# Antibody Fv design against an Aequorivita STAS/SEC14 domain protein

This site asks one antibody to handle several kinds of chemistry at once. On the target, a STAS/SEC14 domain-containing protein from Aequorivita, an acidic helix lies between a hydrophobic patch and asparagine-bearing loops, with lysines nearby. A binder has to cover nonpolar surface while replacing the water it strips from charged and polar groups.

Target sequence: MIQLPLKLIELEFVKIEFYEHYMISTFIEGMILNNEDVYEIQQLAAGFYQDKPFGYISNRVNDYSRNLSPKSYNIQLPTMFAFAIVYKTDTSLRVANFEKFFIKAPFKTFQSLSEAKEWMRELSG

Starting Fv: VH: QVQLVQSGAEVKKPGSSVKVSCKASGGTFSTVWWHWVRQAPGQGLEWIGRIFPEFNITNYNQKFKGRATITADKSTSTAYMELSSLRSEDTAVYYCARDGYLRSKYLAYWGQGTLVTVSS VL: QIQLTQSPSSLSASVGDRVTITCSASSSVNNIYWYQQKPGKAPKAWIYYTNKLESGVPSRFSGSGSGTDYTLTISSLQPEDFATYYCQQRDGPPFTFGGGTKVEIK

The two are predicted to dock like this:
Amino acid sequence: MIQLPLKLIELEFVKIEFYEHYMISTFIEGMILNNEDVYEIQQLAAGFYQDKPFGYISNRVNDYSRNLSPKSYNIQLPTMFAFAIVYKTDTSLRVANFEKFFIKAPFKTFQSLSEAKEWMRELSG
Amino acid sequence: QVQLVQSGAEVKKPGSSVKVSCKASGGTFSTVWWHWVRQAPGQGLEWIGRIFPEFNITNYNQKFKGRATITADKSTSTAYMELSSLRSEDTAVYYCARDGYLRSKYLAYWGQGTLVTVSS
Amino acid sequence: QIQLTQSPSSLSASVGDRVTITCSASSSVNNIYWYQQKPGKAPKAWIYYTNKLESGVPSRFSGSGSGTDYTLTISSLQPEDFATYYCQQRDGPPFTFGGGTKVEIK
């Protein structure tokens, strides 16, 4: 089933789709992700969902690099109930497996966005 | 061309409040961060806080939390900063600033500043 | 909260001199952002992402550093470079500024 997001925020470096119980971020090709970018995404998530539980999907369909310190993985979103990564490459999967050590929420990787969305629906339902 | 025009200078007594406005034109208003920064005479820059108008998200420097209130009016493209319980050390030029268009990573656009003088 | 210490607080130099300003963070940051402020005017964005010059900034300016130690360098000081320079961190709020470095031309 195809559903439209409740809110769409398009910044020059990321597209963010907000659904009732989960959000999807898609970074642009060639992005260098810094600590501030991660913090900004957390702030936008908190602003949209406030006290409501939500799941987070990182849709890694584009290649981008990371310039992150360990502290950027200290996610301060107590209502985030799950973290999903949709990957296309072995490199993206290896990075995701490293990131798993720092994510305090239930964590899964998927090869398709539809699978990640279904998981979020199951957890919210 | 982004332009930020702030309200005029104010003279206030200790214990009162001040509300400074910042009217934006020529750019995106609701989906960028708006910051407030002050500068006491002869002193450096001090970050007060920011707002993301689309979701009404605010962050404050803890030094001002409880005294500073940052708001935005999307219909008039105007950001506001109100500082209560004013003291003489609050005498400063208050700037509004918007993050740069690309990636919102630095304060690229600044208002002209609003002098707030607190004296008995 | 991350504190930024700029050094020196002020300096005097001659036209043509190489000038170096330091910005030290109390804990590691990803990047430092620099602003130029002339007397009576609002600050201007000058250097972002540690070493990227804002549009219109002369190539005699450069930024470098990593971790806790960052610098702004003017390779050949010009009269129009008389200003105060501020560093800022943006790793998380409060987005603190350094105390500033006033550059005076002899």

Every structure and binding outcome here is computed, and none is measured. Numbering runs sequentially along each chain. Binder residues are marked heavy or light, and unmarked residues belong to the target. Each variant is compared with its parent, the best design up to that point.

## Heavy CDR3 and the acidic helix

The first variant is heavy I57V/Y101P/K105R. In the starting design, heavy Ile57 rests against Leu44 and Gly47, heavy Tyr101 hydrogen-bonds to Glu12, and heavy Lys105 only grazes Glu36 and Asp37. Predicted binding improves, and this variant becomes the parent.

Heavy Arg105 forms a salt bridge with Glu40 and lies against Phe13, while heavy Val57 keeps only Gly47 and heavy Pro101 hardly reaches Glu12. Arginine's flat, positive guanidinium plausibly suits a spot with both carboxylates and an aromatic ring, though its contribution is not isolated.

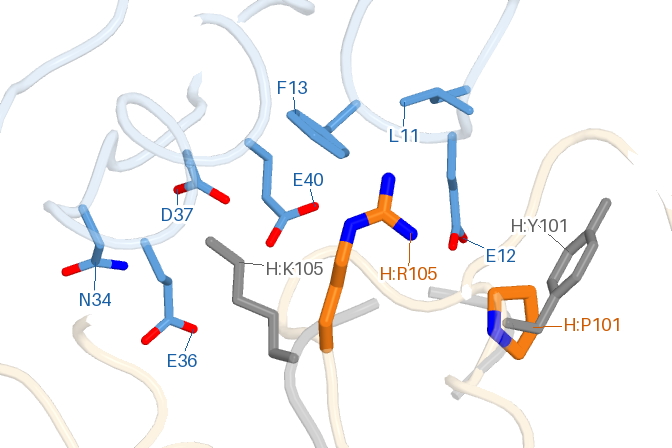
Heavy K105R and Y101P near Glu12, Phe13 and Glu40, with old side chains gray, new ones orange and target residues blue. Only one of the repeated predictions is pictured each time, with dashes for its possible hydrogen bonds; the text goes by what most predictions agree on, which may be fewer bonds.

Heavy R105D with light N31D/R90Y replaces that arginine, along with light Asn31, which skims Asn34 and Glu36, and light Arg90, which skims Glu36. The computed verdict is a large loss. No reliable pose emerges, so new contacts cannot be read. Removing two positive charges and adding two negative ones beside an acidic helix probably causes repulsion.

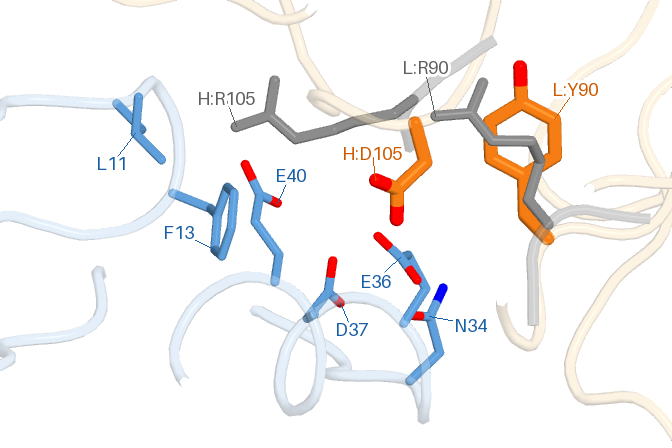
Heavy R105D and light R90Y, shown with Phe13, Glu36, Asp37 and Glu40.

## The hydrophobic patch and the Glu12 loop

Heavy F55Y with light N30H alters two separate regions. Heavy Phe55 sits among Lys7, Ile9, Phe18, Leu44, Gly47 and Phe48, and light Asn30 hydrogen-bonds to the Asn35 side chain and the backbones of Asn35 and Asn67. Put simply, this binder is expected to stick far less tightly. The complex cannot be modelled with confidence. A hydroxyl may be costly to bury in the patch, or histidine may fail to reproduce the amide's bonds.

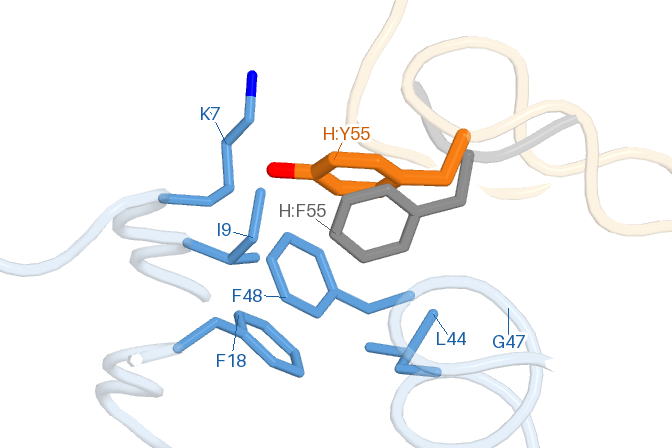
Heavy F55Y, laid onto the parent's pose, among Ile9, Phe18, Leu44 and Phe48.

Heavy L102T/R103K changes heavy Leu102, whose backbone bonds to Glu12, and heavy Arg103, which leans on Phe13 and Met31. In silico, the pair should raise affinity, and both substitutions are carried forward.

Heavy Thr102 now hydrogen-bonds to Glu12 and nestles against it, while heavy Lys103 makes only glancing contacts. A small hydroxyl-bearing residue may be a better neighbor for a carboxylate than leucine, but either substitution could be responsible.

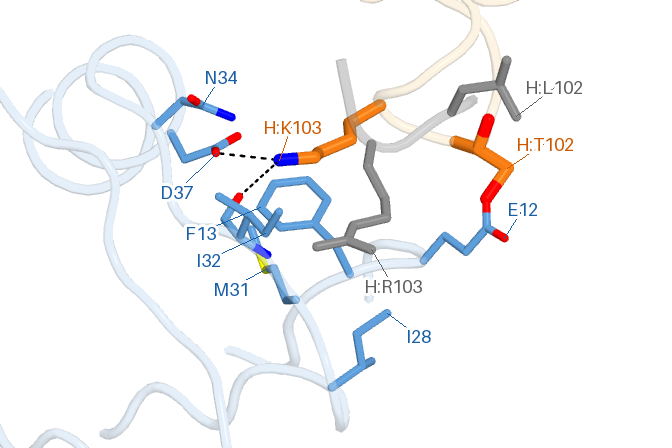
Heavy L102T/R103K beside Glu12, Phe13, Ile28 and Met31.

Heavy E54K/F55W/N59M replaces the phenylalanine in the patch and two polar residues: heavy Glu54, salt-bridged to Lys7, and heavy Asn59, hydrogen-bonded to Gln43. Relative to the parent, the set is predicted to strongly disfavor complex formation. There is no dependable pose to inspect. Lysine could repel Lys7, tryptophan could be too bulky, and methionine lacks the amide that bonded to Gln43.

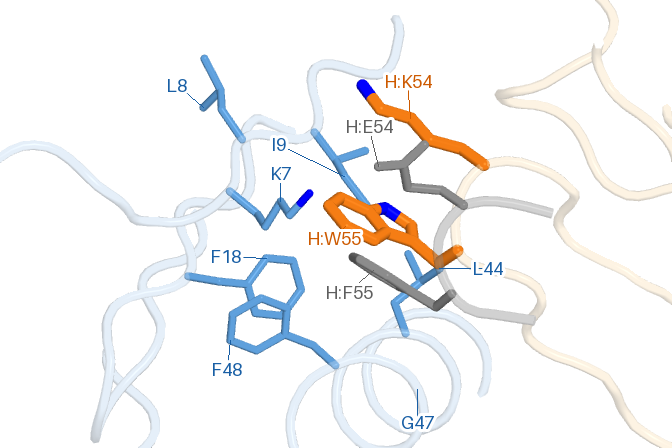
Heavy E54K/F55W with Lys7, Ile9, Phe18 and Phe48.

Heavy V57I/P101Y/T102L restores three starting residues. In the parent, heavy Val57 touches Gly47, heavy Pro101 brushes Glu12, and heavy Thr102 bonds to Glu12. Modelled binding is sharply reduced.

Heavy Ile57 regains Leu44 and heavy Tyr101 lies against Glu12, while heavy Leu102 holds Glu12 through its backbone alone. Added contact evidently does not guarantee a better prediction. Since heavy Lys103 and Arg105 remain, at least one of the three replaced residues seems to matter in its own right.

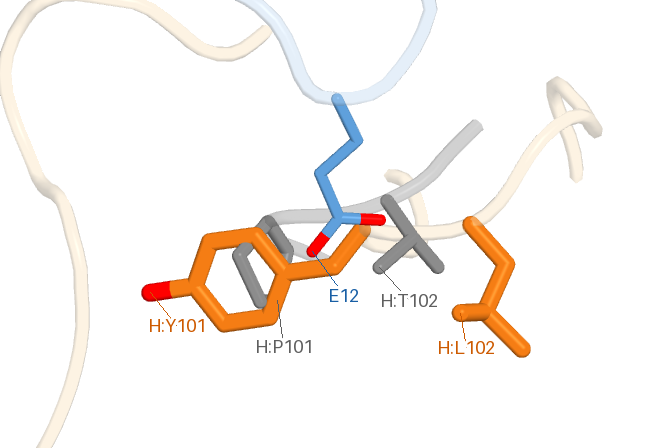
Heavy P101Y/T102L next to Glu12.

## Behind the contact surface

Heavy G100E with light E54A/P94L changes three residues that have no consistent contact with the target. The computed verdict is a large gain, and all three substitutions enter the parent.

The new residues make no steady contact either, but others shift. Heavy Lys103 gains a backbone hydrogen bond to Glu12 and contact with Ile28. Light Asn30 settles against Asn67 while losing its bond to the Asn35 side chain, and light Asp91 is no longer close to the like-charged Glu36. An indirect effect on loop shape is plausible, although the contacts do not reveal which substitution drives it.

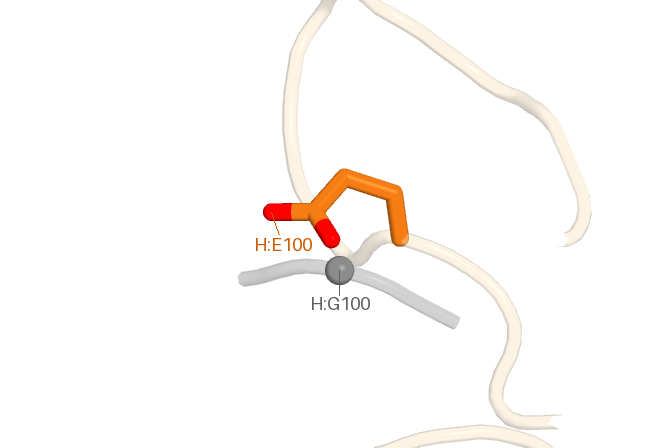
Heavy G100E, with no target residue near enough to draw.

## The CDR3 loops and heavy CDR2

Heavy K103Q with light D91Y/G92M replaces the lysine contacting Glu12 and Ile28. Light Asp91 bonds to Asn35 and pairs with Lys71, and light Gly92 just reaches Tyr39. In short, the variant is predicted to hold the target less tightly.

Heavy Gln103 bonds instead to Asp37 and the Ile32 backbone, light Tyr91 bonds to Asn35 and Ser69, and light Met92 meets Tyr39 and Ile75. These contacts may not repay the loss of the Lys71 salt bridge and of hydrogen bonds to Glu12, Gln43 and Asn67.

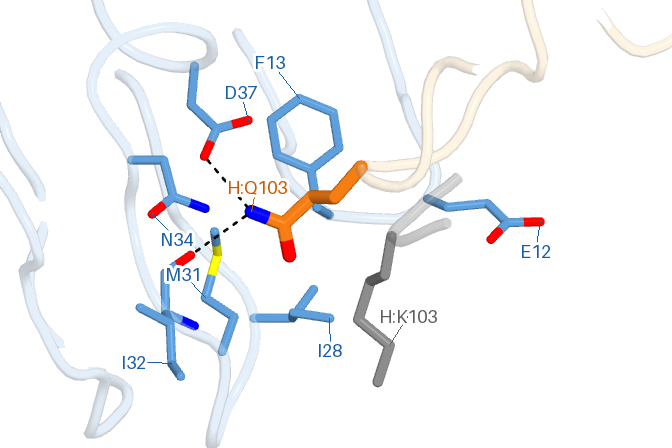
Heavy K103Q among Glu12, Phe13, Ile28, Ile32 and Asp37.

Heavy E54Q/F55M with light Y49F changes the Lys7 salt-bridge partner, the ring in the patch, and light Tyr49, which grazes Asn34 and Glu36. In silico, affinity should fall steeply.

Heavy Gln54 trades the salt bridge for backbone-mediated bonds with Lys7 and Leu8. Heavy Met55 covers the patch except Gly47, light Phe49 only skims Asn34, and heavy Lys103 lets go of Glu12 and Ile28. Losing both a charge pair and a rigid ring is a likely cost.

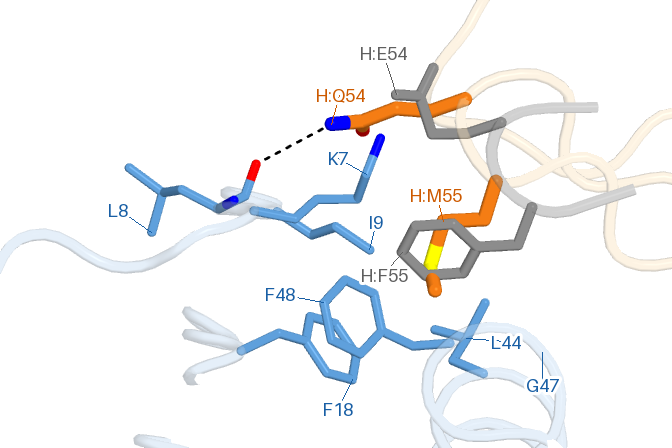
Heavy E54Q/F55M with Lys7, Leu8, Phe18, Leu44 and Gly47.

Heavy V57I/P101Y/K103R acts where heavy Val57 touches Gln43 and Gly47, heavy Pro101 brushes Leu11 and Glu12, and heavy Lys103 holds Glu12 and Ile28. Compared with the parent, the modelled variant seems to disfavor complex formation.

Heavy Ile57 adds Leu44, and heavy Tyr101 meets Leu11 and Phe13 and bonds to Glu40. Heavy Arg103 keeps Ile28 but loses the Glu12 bond. Proline may be more useful for restraining the loop than tyrosine is for its contacts.

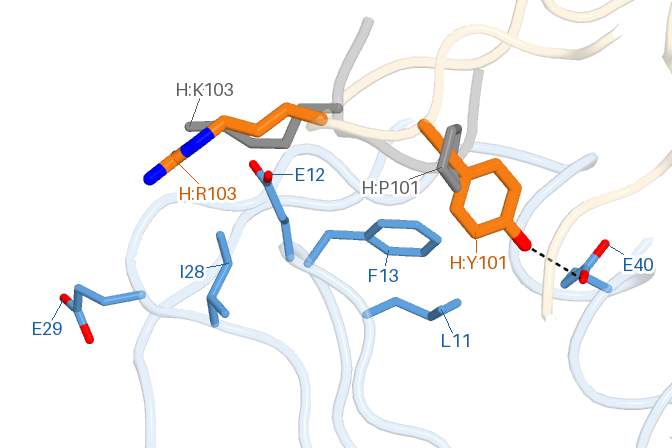
Heavy P101Y/K103R near Leu11, Glu12, Phe13, Ile28 and Glu40.

Next comes heavy R105K with light G92Q/P93L. In this parent, heavy Arg105 bridges Asp37 and Glu40 and lies against Phe13 and Glu36. Light Gly92 skims Tyr39, and light Pro93 rests on Tyr39 and Gln43. Predicted binding is greatly reduced.

Heavy Lys105 keeps Glu40 but loses Asp37, light Gln92 scarcely reaches Lys71, and light Leu93 retains only Tyr39. Heavy Lys103 also loses Glu12 and Ile28. Lysine probably spans two carboxylates less well than arginine, and removing the proline may loosen light CDR3.

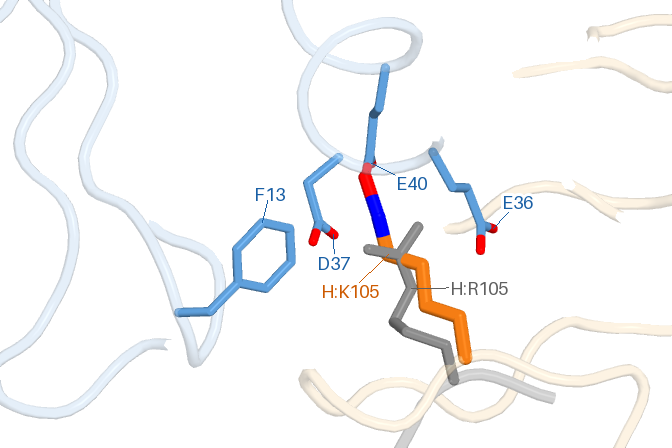
Heavy R105K with Phe13, Glu36, Asp37 and Glu40.

Heavy K103R with light D91G revisits the lysine at Glu12 and Ile28 and the aspartate at Asn35 and Lys71. The computed verdict is a loss.

Heavy Arg103 preserves both of the lysine's contacts, whereas light Gly91 gives up the hydrogen bond and salt bridge, and light Asn30 no longer rests against Asn67. The missing aspartate is thus the likelier cause.

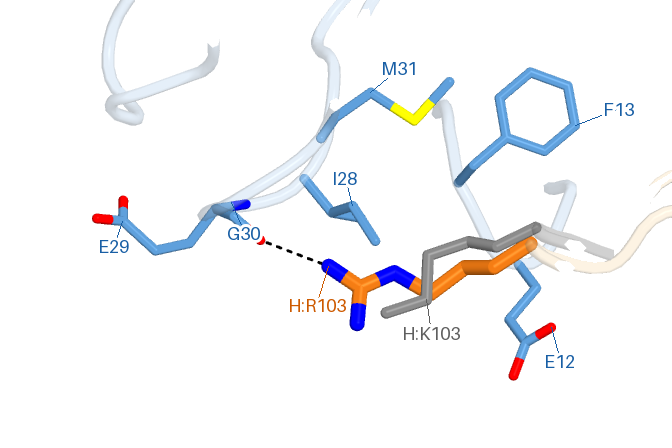
Heavy K103R beside Glu12, Phe13, Ile28 and Met31.

Heavy F55M/P101N with light R90H replaces the ring in the patch, the proline near Leu11 and Glu12, and light Arg90, now salt-bridged to Glu36. Put simply, a looser hold on the target is predicted.

Heavy Met55 misses Lys7 and Gly47, heavy Asn101 stays marginal, and light His90 offers Glu36 a hydrogen bond in place of the bridge. Heavy Lys103 loses Glu12 and Ile28, and heavy Arg105 loses its Asp37 bridge. Thinner packing and weaker charge pairing may both contribute.

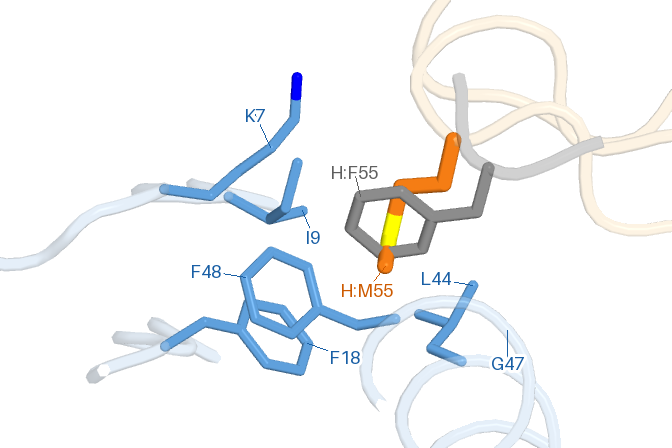
Heavy F55M among Ile9, Phe18, Leu44 and Phe48.

## Polar contacts around Asn35 and Gln43

Heavy R50Y with light N30D changes an arginine that now only grazes Gln43 and the asparagine bonded to the Asn35 and Asn67 backbones. In silico, the pair should lower affinity.

Light Asp30 bonds to Asn35 but loses Asn67, perhaps because a carboxylate cannot donate hydrogen bonds as an amide does. Heavy Tyr50 makes little contact, yet its bulk may disturb its neighbors: heavy Trp33 loses its bond to Glu40, and heavy Asn59 switches from Gln43 to Tyr39.

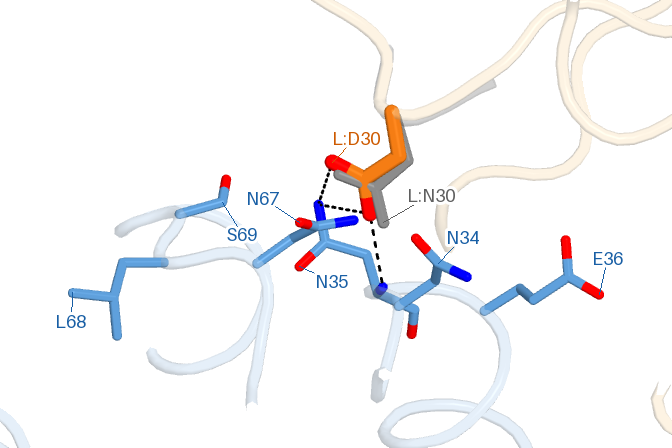
Light N30D with Asn34, Asn35, Glu36 and Asn67.

Heavy F52M/N59D with light D91E alters heavy Phe52 on Leu44, heavy Asn59 at Gln43, and light Asp91 at Asn35 and Lys71. Relative to the parent, complex formation is predicted to be far less favorable.

Heavy Met52 and light Glu91 keep their predecessors' partners, and heavy Asp59 even adds Tyr39. Elsewhere, heavy Lys103 loses its Glu12 bond and light Pro93 loses Tyr39. These modest differences do not readily explain so large a drop.

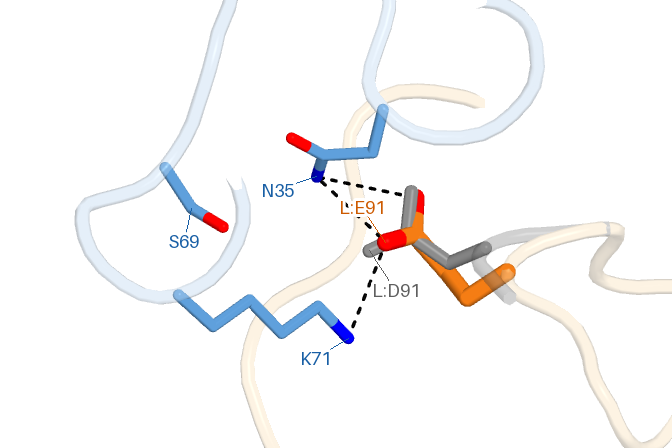
Light D91E beside Asn35, Ser69 and Lys71.

## The whole interface

The best design is the seventh variant, which carries heavy I57V/G100E/Y101P/L102T/R103K/K105R and light E54A/P94L. It is predicted to bind far better than the starting Fv, and its interface is modelled with confidence.

Final Fv: VH: QVQLVQSGAEVKKPGSSVKVSCKASGGTFSTVWWHWVRQAPGQGLEWIGRIFPEFNVTNYNQKFKGRATITADKSTSTAYMELSSLRSEDTAVYYCARDEPTKSRYLAYWGQGTLVTVSS VL: QIQLTQSPSSLSASVGDRVTITCSASSSVNNIYWYQQKPGKAPKAWIYYTNKLASGVPSRFSGSGSGTDYTLTISSLQPEDFATYYCQQRDGPLFTFGGGTKVEIK

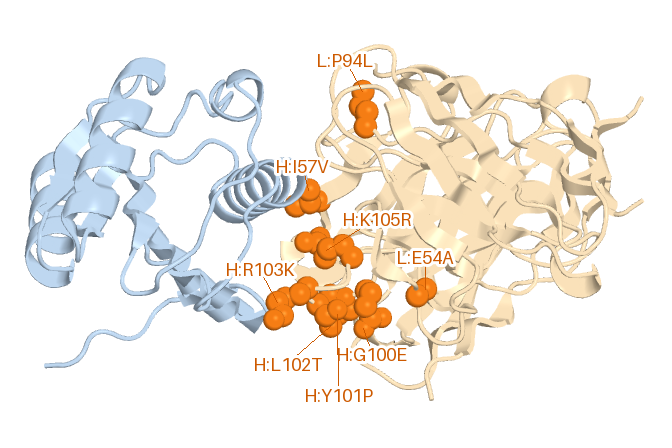
The final complex, with the target pale blue, the binder pale orange and side chains that differ from the start as orange spheres.

Because substitutions always come in groups, preferences at single positions are inferences. At the hydrophobic patch, the predictions favor the plain aromatic ring of heavy Phe55, supported by heavy Phe52 and a compact heavy Val57, with heavy Glu54 facing Lys7. Along the acidic helix, they favor arginine at heavy 105 and light 90, plus hydrogen bonds from heavy Trp33 and Asn59. Around Asn35, they favor an amide at light 30 and a short carboxylate at light 91 to pair with Lys71. Heavy Pro101, Thr102 and Lys103 suit the Glu12 loop, and light Pro93 suits Tyr39. Heavy Glu100 and light Ala54 and Leu94 are best kept together.

The predictions argue against replacing heavy Phe55 with a more polar, larger or more flexible residue, pointing acids at the acidic helix, or trading salt bridges for extra packing. Even conservative exchanges, such as arginine to lysine at heavy 105 or aspartate to glutamate at light 91, appear in variants with large predicted losses.